Interviewer: The target is a response regulator receiver domain-containing protein from Chitinophaga: MTRKILITESEVDIKLLLSSLLKKHYQISFVNDAKLLLEGAFEKPDLFILNSQLPDHNILEVCRRLKSDINTKEIPILIISASEDIDSLMEACPGDDFIRKPFSGSELLAKVHSAINTNITSK

The starting nanobody, numbered sequentially along its chain, is: QVQLVESGGGLVQPGGSLRLSCAASRSIASGDLVGWYRQAPGKERESVASHLSDGSSYYADSVKGRFTISRDNAKNTVYLQMNSLKPEDTAVYYCTTVPFSSWGKSWGQGTQVTVSS

Modelled complex:
Amino acid sequence: MTRKILITESEVDIKLLLSSLLKKHYQISFVNDAKLLLEGAFEKPDLFILNSQLPDHNILEVCRRLKSDINTKEIPILIISASEDIDSLMEACPGDDFIRKPFSGSELLAKVHSAINTNITSK
Amino acid sequence: QVQLVESGGGLVQPGGSLRLSCAASRSIASGDLVGWYRQAPGKERESVASHLSDGSSYYADSVKGRFTISRDNAKNTVYLQMNSLKPEDTAVYYCTTVPFSSWGKSWGQGTQVTVSS
């Protein structure tokens, strides 16, 4: 069964790169902003990849919402962030992982594999 | 920082062709994404075409079958061949690159394409 990744990204070029890097191993879906995450209007993935600078929304609000919902609280979150943000994000989203900009495709792939493998359910 | 300079724009009649070129100030690695965007007056900038490291290409539905993106990494140049041009293709066309090593997107200054009788 192919693992599913839900990604917040609106730039076509970055979506194409993410798909090219990840589609070989995963099912990828995108939302253009955090609005759908806050509304719960999405198919439940095995991993969230979130941009810390989401338009019109605070990343802490999104993380808090996902971690408080019984349907999503066990799903790992990988946050893509500017490097000056990471310490505050680590305090707000404990137990999740981060990747700082700038990053390579290889770094992203390694982080995704780690997050998904760490979240293999004990069920 | 890579600098990108577009050329080859101009005025062309409907049904005509243009070839846009984009010169990069630094090497374009085979793993880098290259692309073209356009912005028509009063509209948002939109992706037109992209060429990925695996050799595949993306095209917006409005240009599929008419436009072809290519690159010559030895010349640090990206191309957009535009055939069967329509008035709705009138826009400023921008070249972009996204390096695999940093994913930091770079933009050119743009070249005007006008399709009119």
């Amino acid at each position: 069964m192919t693992r599913k990744i839900l990604i917040t990204e609106s730039e076509v070029d970055i979506k194409l790169l993410l798909s090219s890097l990840l589609k070989k191993h995963y099912q990828i879906s995108f939302v253009n902003d955090a609005k759908l995450l806050l509304e719960g209007a999405f198919e439940k993935p095995d991993l969230f990849i979130l941009n810390s600078q989401l338009p019109d929304h605070n990343i802490l609000e999104v993380c808090r919402r996902l971690k408080s919902d019984i349907n999503t609280k066990e799903i790992p979150i990988l946050i893509i962030s500017a490097s000056e943000d990471i310490d505050s994000l680590m305090e707000a989203c404990p137990g999740d992982d981060f990747i700082r900009k700038p990053f390579s495709g290889s770094e992203l792939l390694a982080k995704v594999h780690s997050a998904i493998n760490t979240n293999i359910t004990s069920k | 920082q890579v600098q990108l300079v577009e050329s080859g724009g101009g005025l062309v009649q409907p049904g005509g062709s243009l070839r846009l070129s984009c010169a990069a100030s630094r090497s374009i690695a085979s793993g880098d994404l290259v692309g073209w965007y356009r912005q028509a007056p009063g509209k948002e900038r939109e992706s037109v075409a992209s060429h990925l490291s695996d050799g595949s290409s993306y095209y917006a539905d409005s240009v599929k079958g008419r436009f072809t993106i290519s690159r010559d990494n030895a010349k640090n140049t990206v191309y957009l061949q535009m055939n069967s041009l329509k008035p709705e293709d009138t826009a400023v066309y921008y070249c972009t690159t996204v390096p695999f090593s940093s994913w930091g997107k770079s933009w050119g200054q743009g070249t005007q394409v006008t399709v009119s009788s």

Designer: Every structure and change in binding here is computed, not measured.

Interviewer: What's the verdict on S50I in the binder's CDR2?

Designer: Unfavourable, with far weaker predicted binding. Ser50 hydrogen-bonds to target Asp13, while the variant has no reliable pose. A bulky, nonpolar side chain probably makes a poor neighbour for that carboxylate.

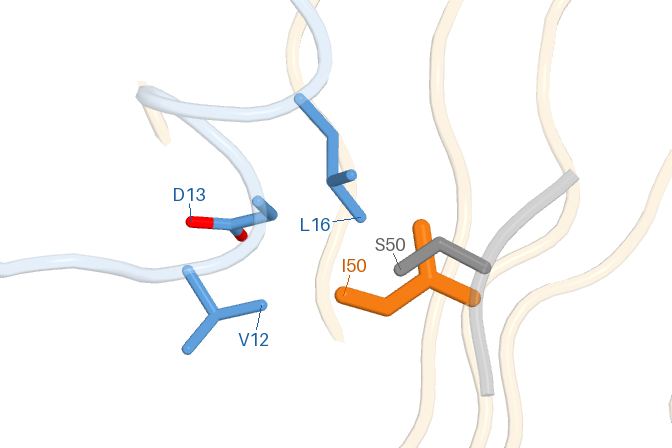
S50I near target Val12, Asp13 and Leu16, with the old side chain gray, the new one orange and target residues blue. Only one of the repeated predictions is pictured each time, with dashes for its possible hydrogen bonds; the text follows the consensus of the predictions, so the two can differ.

Interviewer: Is L33H with T96K expected to increase affinity?

Designer: No; a large decrease is expected. CDR1's Leu33 rests against target Asp13 and Leu17, and CDR3's Thr96 hydrogen-bonds to that aspartate. The variant can't be placed with confidence, and either mutation could be responsible.

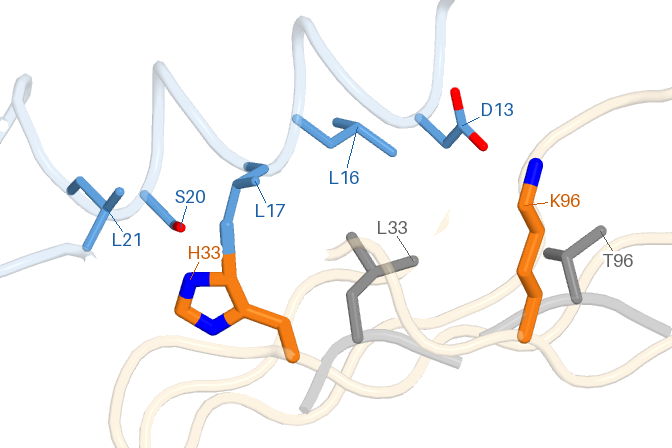
L33H and T96K near target Asp13, Leu16 and Leu17.

Interviewer: Would V98I with F100K, both in CDR3, leave binding unaffected?

Designer: No, predicted binding rises, making this the incumbent, the best design so far. Ile98 keeps valine's contact with target Leu17 and, one carbon larger, also reaches Asp13. Lys100 gives up phenylalanine's packing against target Leu21 and Gly105 but keeps the backbone hydrogen bond to Gly105. Neither mutation can take sole credit.

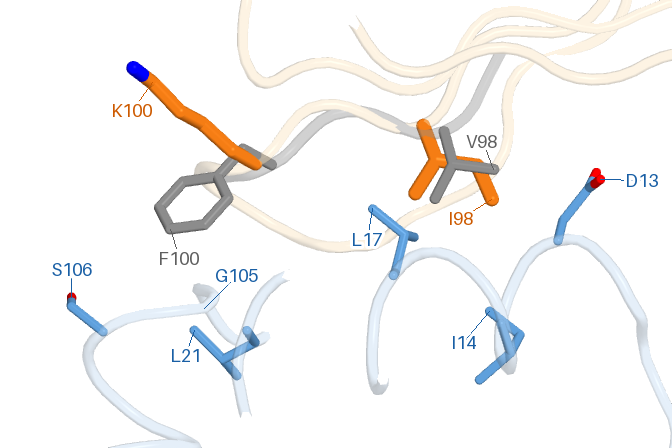
V98I and F100K near target Asp13, Leu17, Leu21 and Gly105.

Interviewer: What's the verdict on L33R with S101N?

Designer: Unfavourable: computed binding falls sharply. Leu33 touches target Asp13, Leu16 and Leu17, whereas Ser101 only grazes target Phe103 and Ser104. No dependable pose emerges; arginine's charge may sit badly beside those leucines, though its effect isn't isolated.

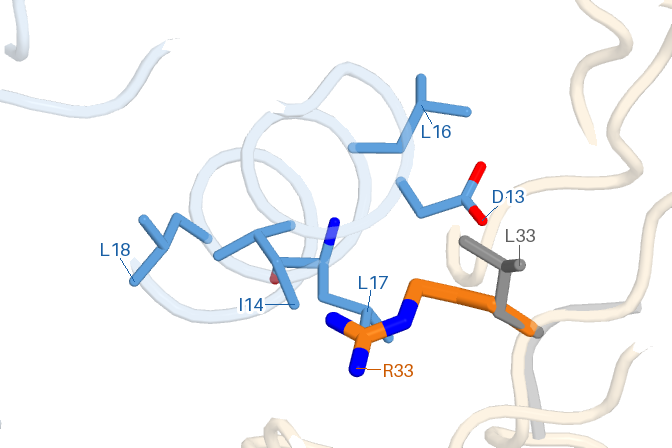
L33R laid onto the incumbent's pose, near target Asp13, Leu16 and Leu17.

Interviewer: Is Y58N expected to raise affinity?

Designer: No; a steep drop is expected. CDR2's Tyr58 lies against target Val12, and the variant's placement is uncertain. Small, polar asparagine probably can't cover that hydrophobic spot as a ring does.

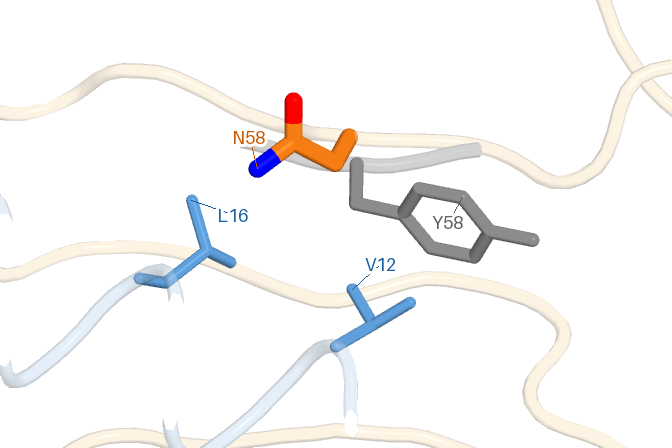
Y58N laid onto the incumbent's pose, near target Val12 and Leu16.

Interviewer: Is it true that I98F with K105R would leave binding unaffected?

Designer: No, modelled binding drops greatly. Ile98 contacts target Asp13 and Leu17, and binder Lys105 forms salt bridges with target Glu11 and Asp13. The variant lacks a convincing pose. Its charge is preserved, so the size or shape of either replacement may be the trouble.

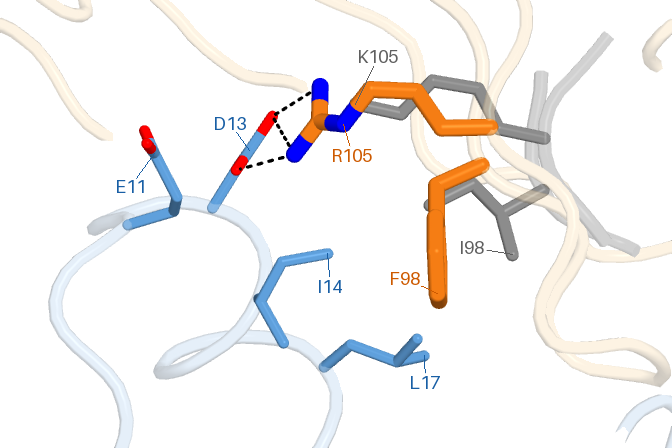
I98F and K105R near target Glu11, Asp13 and Leu17.

Interviewer: What's the verdict on G31L with K100W?

Designer: Unfavourable, with weaker predicted binding. Gly31 skims target Leu17; Leu31 makes no lasting contact. Lys100's backbone bond to target Gly105 gives way to a Trp100 bond to target Ser104, and the new ring spreads over the hydrophobic patch around target Leu17, Leu21 and Phe103. Binder Trp103 trades those two leucines for target Ile14 and Ile80, suggesting the tryptophans compete.

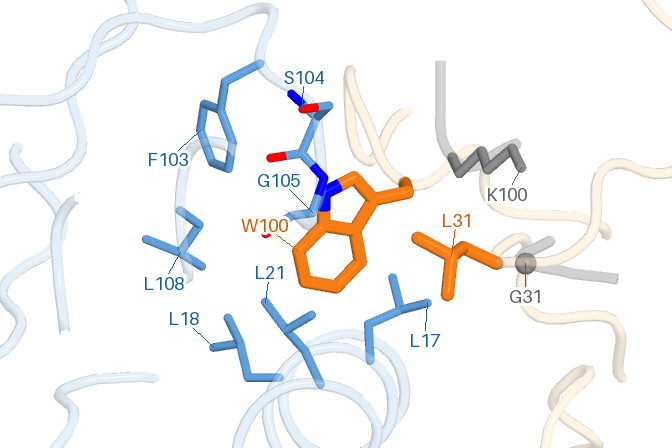
G31L and K100W near target Leu17, Leu21 and Phe103, with the old binder laid onto the new pose.

Interviewer: Is S57T with G104E expected to increase affinity?

Designer: Yes, an increase is expected, and both join the incumbent. Thr57, like serine, only brushes target Leu16. Glu104 leans on target Pro102, where glycine has no steady contact. That added packing may help, but the mutations aren't separated.

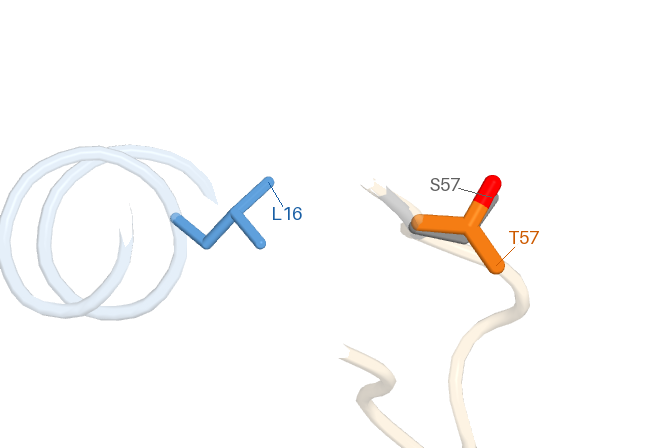
S57T near target Leu16.

Interviewer: Would L33Y with I98H leave binding unaffected?

Designer: Yes, predicted binding is essentially unaffected, and the incumbent stays. The pose changes, however. Both positions leave target Asp13 and Leu17: Tyr33 meets target Ala41, and His98 hydrogen-bonds to the backbone of target Glu39 and Gly40. The tie therefore doesn't show that the original site tolerates them.

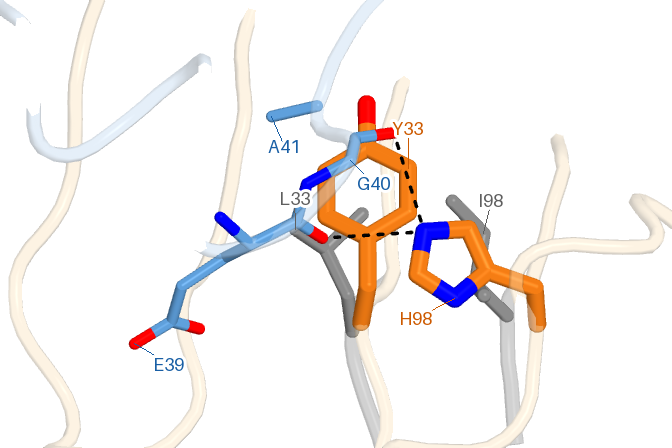
L33Y and I98H near target Glu39, Gly40 and Ala41, with the old binder laid onto the new pose.

Interviewer: What's the verdict on E104P?

Designer: Unfavourable, with much weaker modelled binding. Glu104 contacts target Pro102, while the variant has no trustworthy pose. Proline restricts the backbone and may distort CDR3 between binder Trp103 and Lys105.

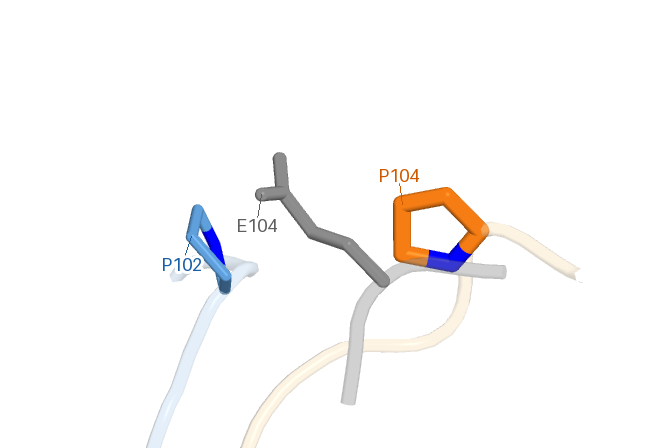
E104P near target Pro102.

Interviewer: Is S50I with S102Q expected to increase affinity?

Designer: No; a decrease is expected. Ser50 now only grazes target Asp13 and Leu16; isoleucine presses against both, plus Val12. Gln102 touches target Pro102 but loses serine's backbone bond to target Phe103. Binder Leu33, Leu52 and Asp54 each lose a contact too, so local gains may come at the neighbours' expense.

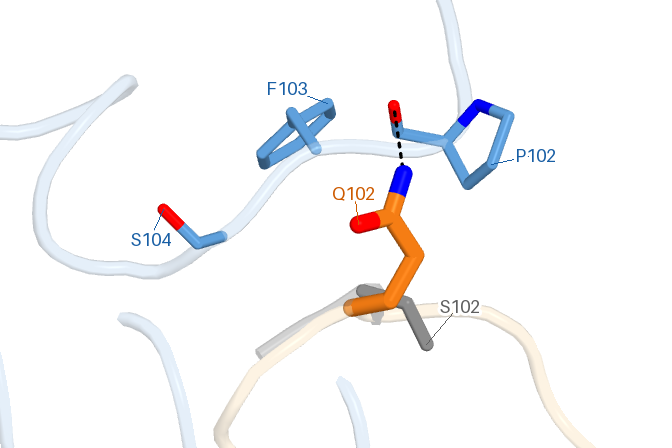
S102Q near target Pro102, Phe103 and Ser104.

Interviewer: Is it true that D54Q would leave binding unaffected?

Designer: Yes, essentially no change is predicted, so the incumbent keeps Asp54. It hydrogen-bonds to target Ser20, whereas glutamine finds no stable partner. That bond seems to add little, perhaps because water can replace it.

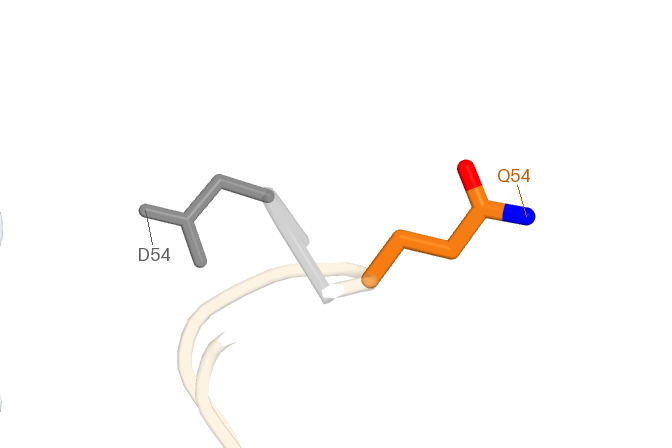
D54Q, with the old binder laid onto the new pose and no target residue close enough to draw.

Interviewer: What's the verdict on S50L with Y58W?

Designer: Unfavourable: computed binding weakens. Leu50 replaces serine's light touch with packing against target Val12 and Asp13, and Trp58 adds target Leu16 to tyrosine's Val12 contact. Yet binder Leu33, Leu52 and Asp54 lose target Leu16, Leu17 and Ser20, respectively. The same losses accompany S50I with S102Q, which suggests bulk at position 50 is the cause.

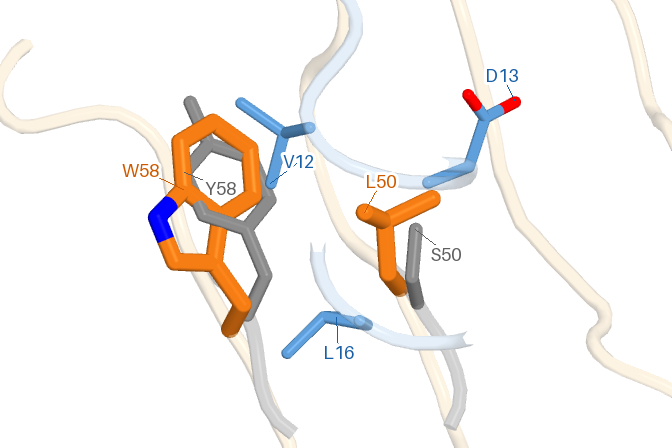
S50L and Y58W near target Val12, Asp13 and Leu16.

Interviewer: Is G31F in CDR1 expected to increase affinity?

Designer: Yes, a gain is expected, and this becomes the incumbent. Glycine's faint contact with target Leu17 goes, and Phe31 makes no steady one. Binder Ser47 and Tyr58 pick up target Val12 and Leu16, respectively, while Ile98 loses target Asp13, and binder Lys100 and Ser102 lose their backbone bonds to the target. These contacts don't explain the gain.

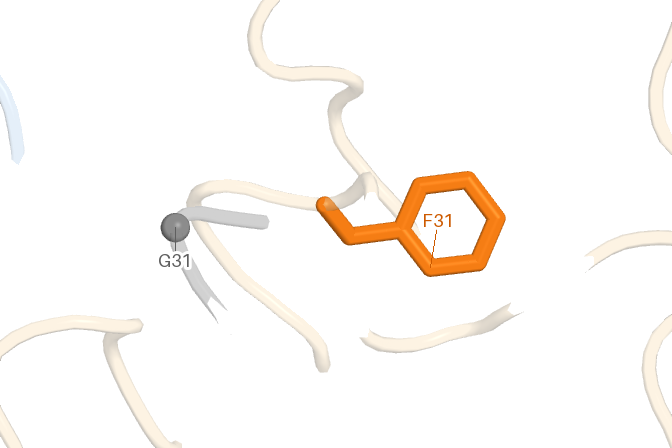
G31F, with the old binder laid onto the new pose and no target residue close enough to draw.

Interviewer: Would D54N with W103I leave binding unaffected?

Designer: No, predicted binding falls steeply. Asn54 retains the bond to target Ser20. Binder Trp103 covers target Leu17, Leu18, Leu21, Phe103, Gly105 and Leu108; isoleucine keeps the backbone bond to Phe103 but reaches only Leu17, Phe103 and Ser104. That shrunken coverage is the likelier cause, though other contacts also shift.

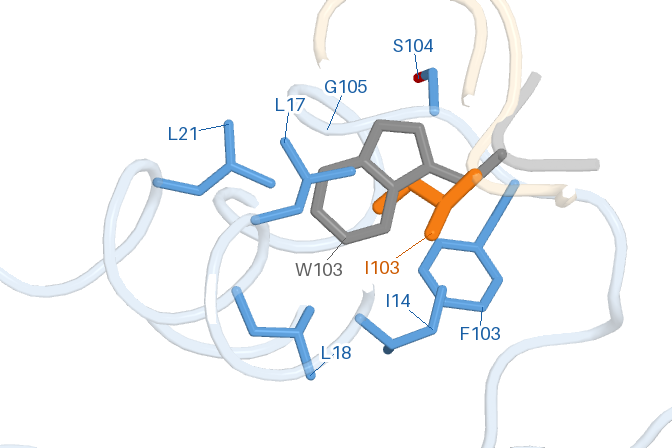
W103I near target Leu17, Leu18, Leu21 and Phe103.

Interviewer: What's the verdict on W103M?

Designer: Unfavourable, with far weaker predicted binding. Methionine keeps the backbone bond and touches target Leu17, Leu18 and Phe103, but loses Leu21, Gly105 and Leu108. Binder Leu33 and Leu52 also lose packing. A slim hydrophobic chain apparently can't replace the broad indole ring.

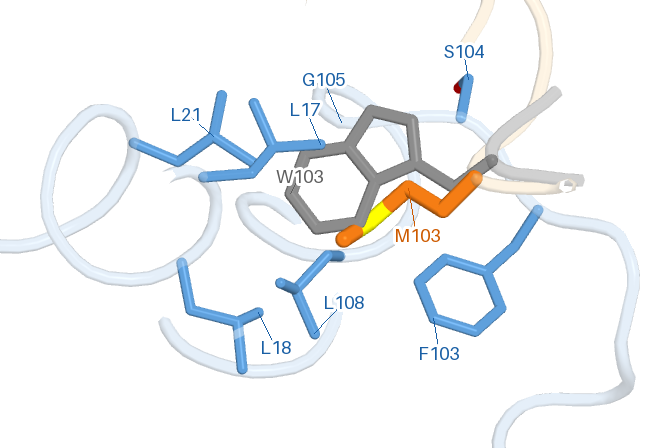
W103M near target Leu17, Leu21, Phe103 and Leu108.

Interviewer: Which design is best overall?

Designer: The one carrying G31F, S57T, V98I, F100K and G104E, predicted to bind far better than the start, with a confidently modelled interface: QVQLVESGGGLVQPGGSLRLSCAASRSIASFDLVGWYRQAPGKERESVASHLSDGSTYYADSVKGRFTISRDNAKNTVYLQMNSLKPEDTAVYYCTTIPKSSWEKSWGQGTQVTVSS

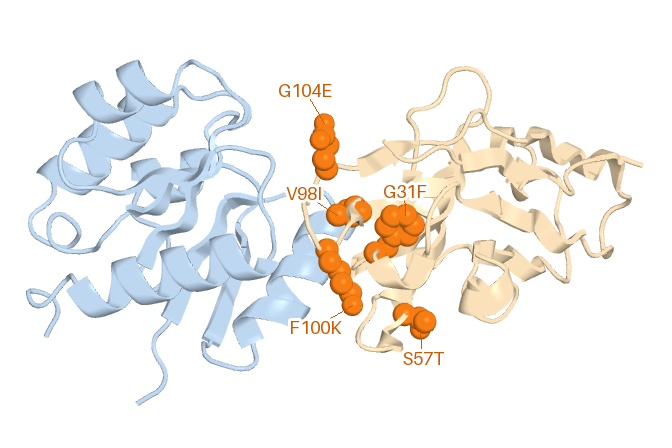
The final complex, target pale blue and binder pale orange, with side chains that differ from the start as orange spheres.

Interviewer: What does this target want from a binder?

Designer: The predictions favour tryptophan at binder position 103, spanning the target's helical leucines and loop residue Phe103. Around target Asp13, they favour polar partners: hydrogen bonds from framework Tyr37 and small Ser50, and a salt bridge from Lys105, which also pairs with target Glu11. Medium aliphatic side chains at binder positions 33, 52 and 98, with aromatic Tyr58, cover target Val12, Leu16 and Leu17. Binder Phe31 helps for reasons that remain unclear.

They disfavour shrinking binder Trp103, asparagine at 58, bulky hydrophobes at 50 and proline at 104. Less certainly, because the mutations come in pairs, they also argue against arginine or histidine at 33, phenylalanine at 98 and a second tryptophan at 100. Extra contacts seem to offer little when they displace the ones carrying the interface.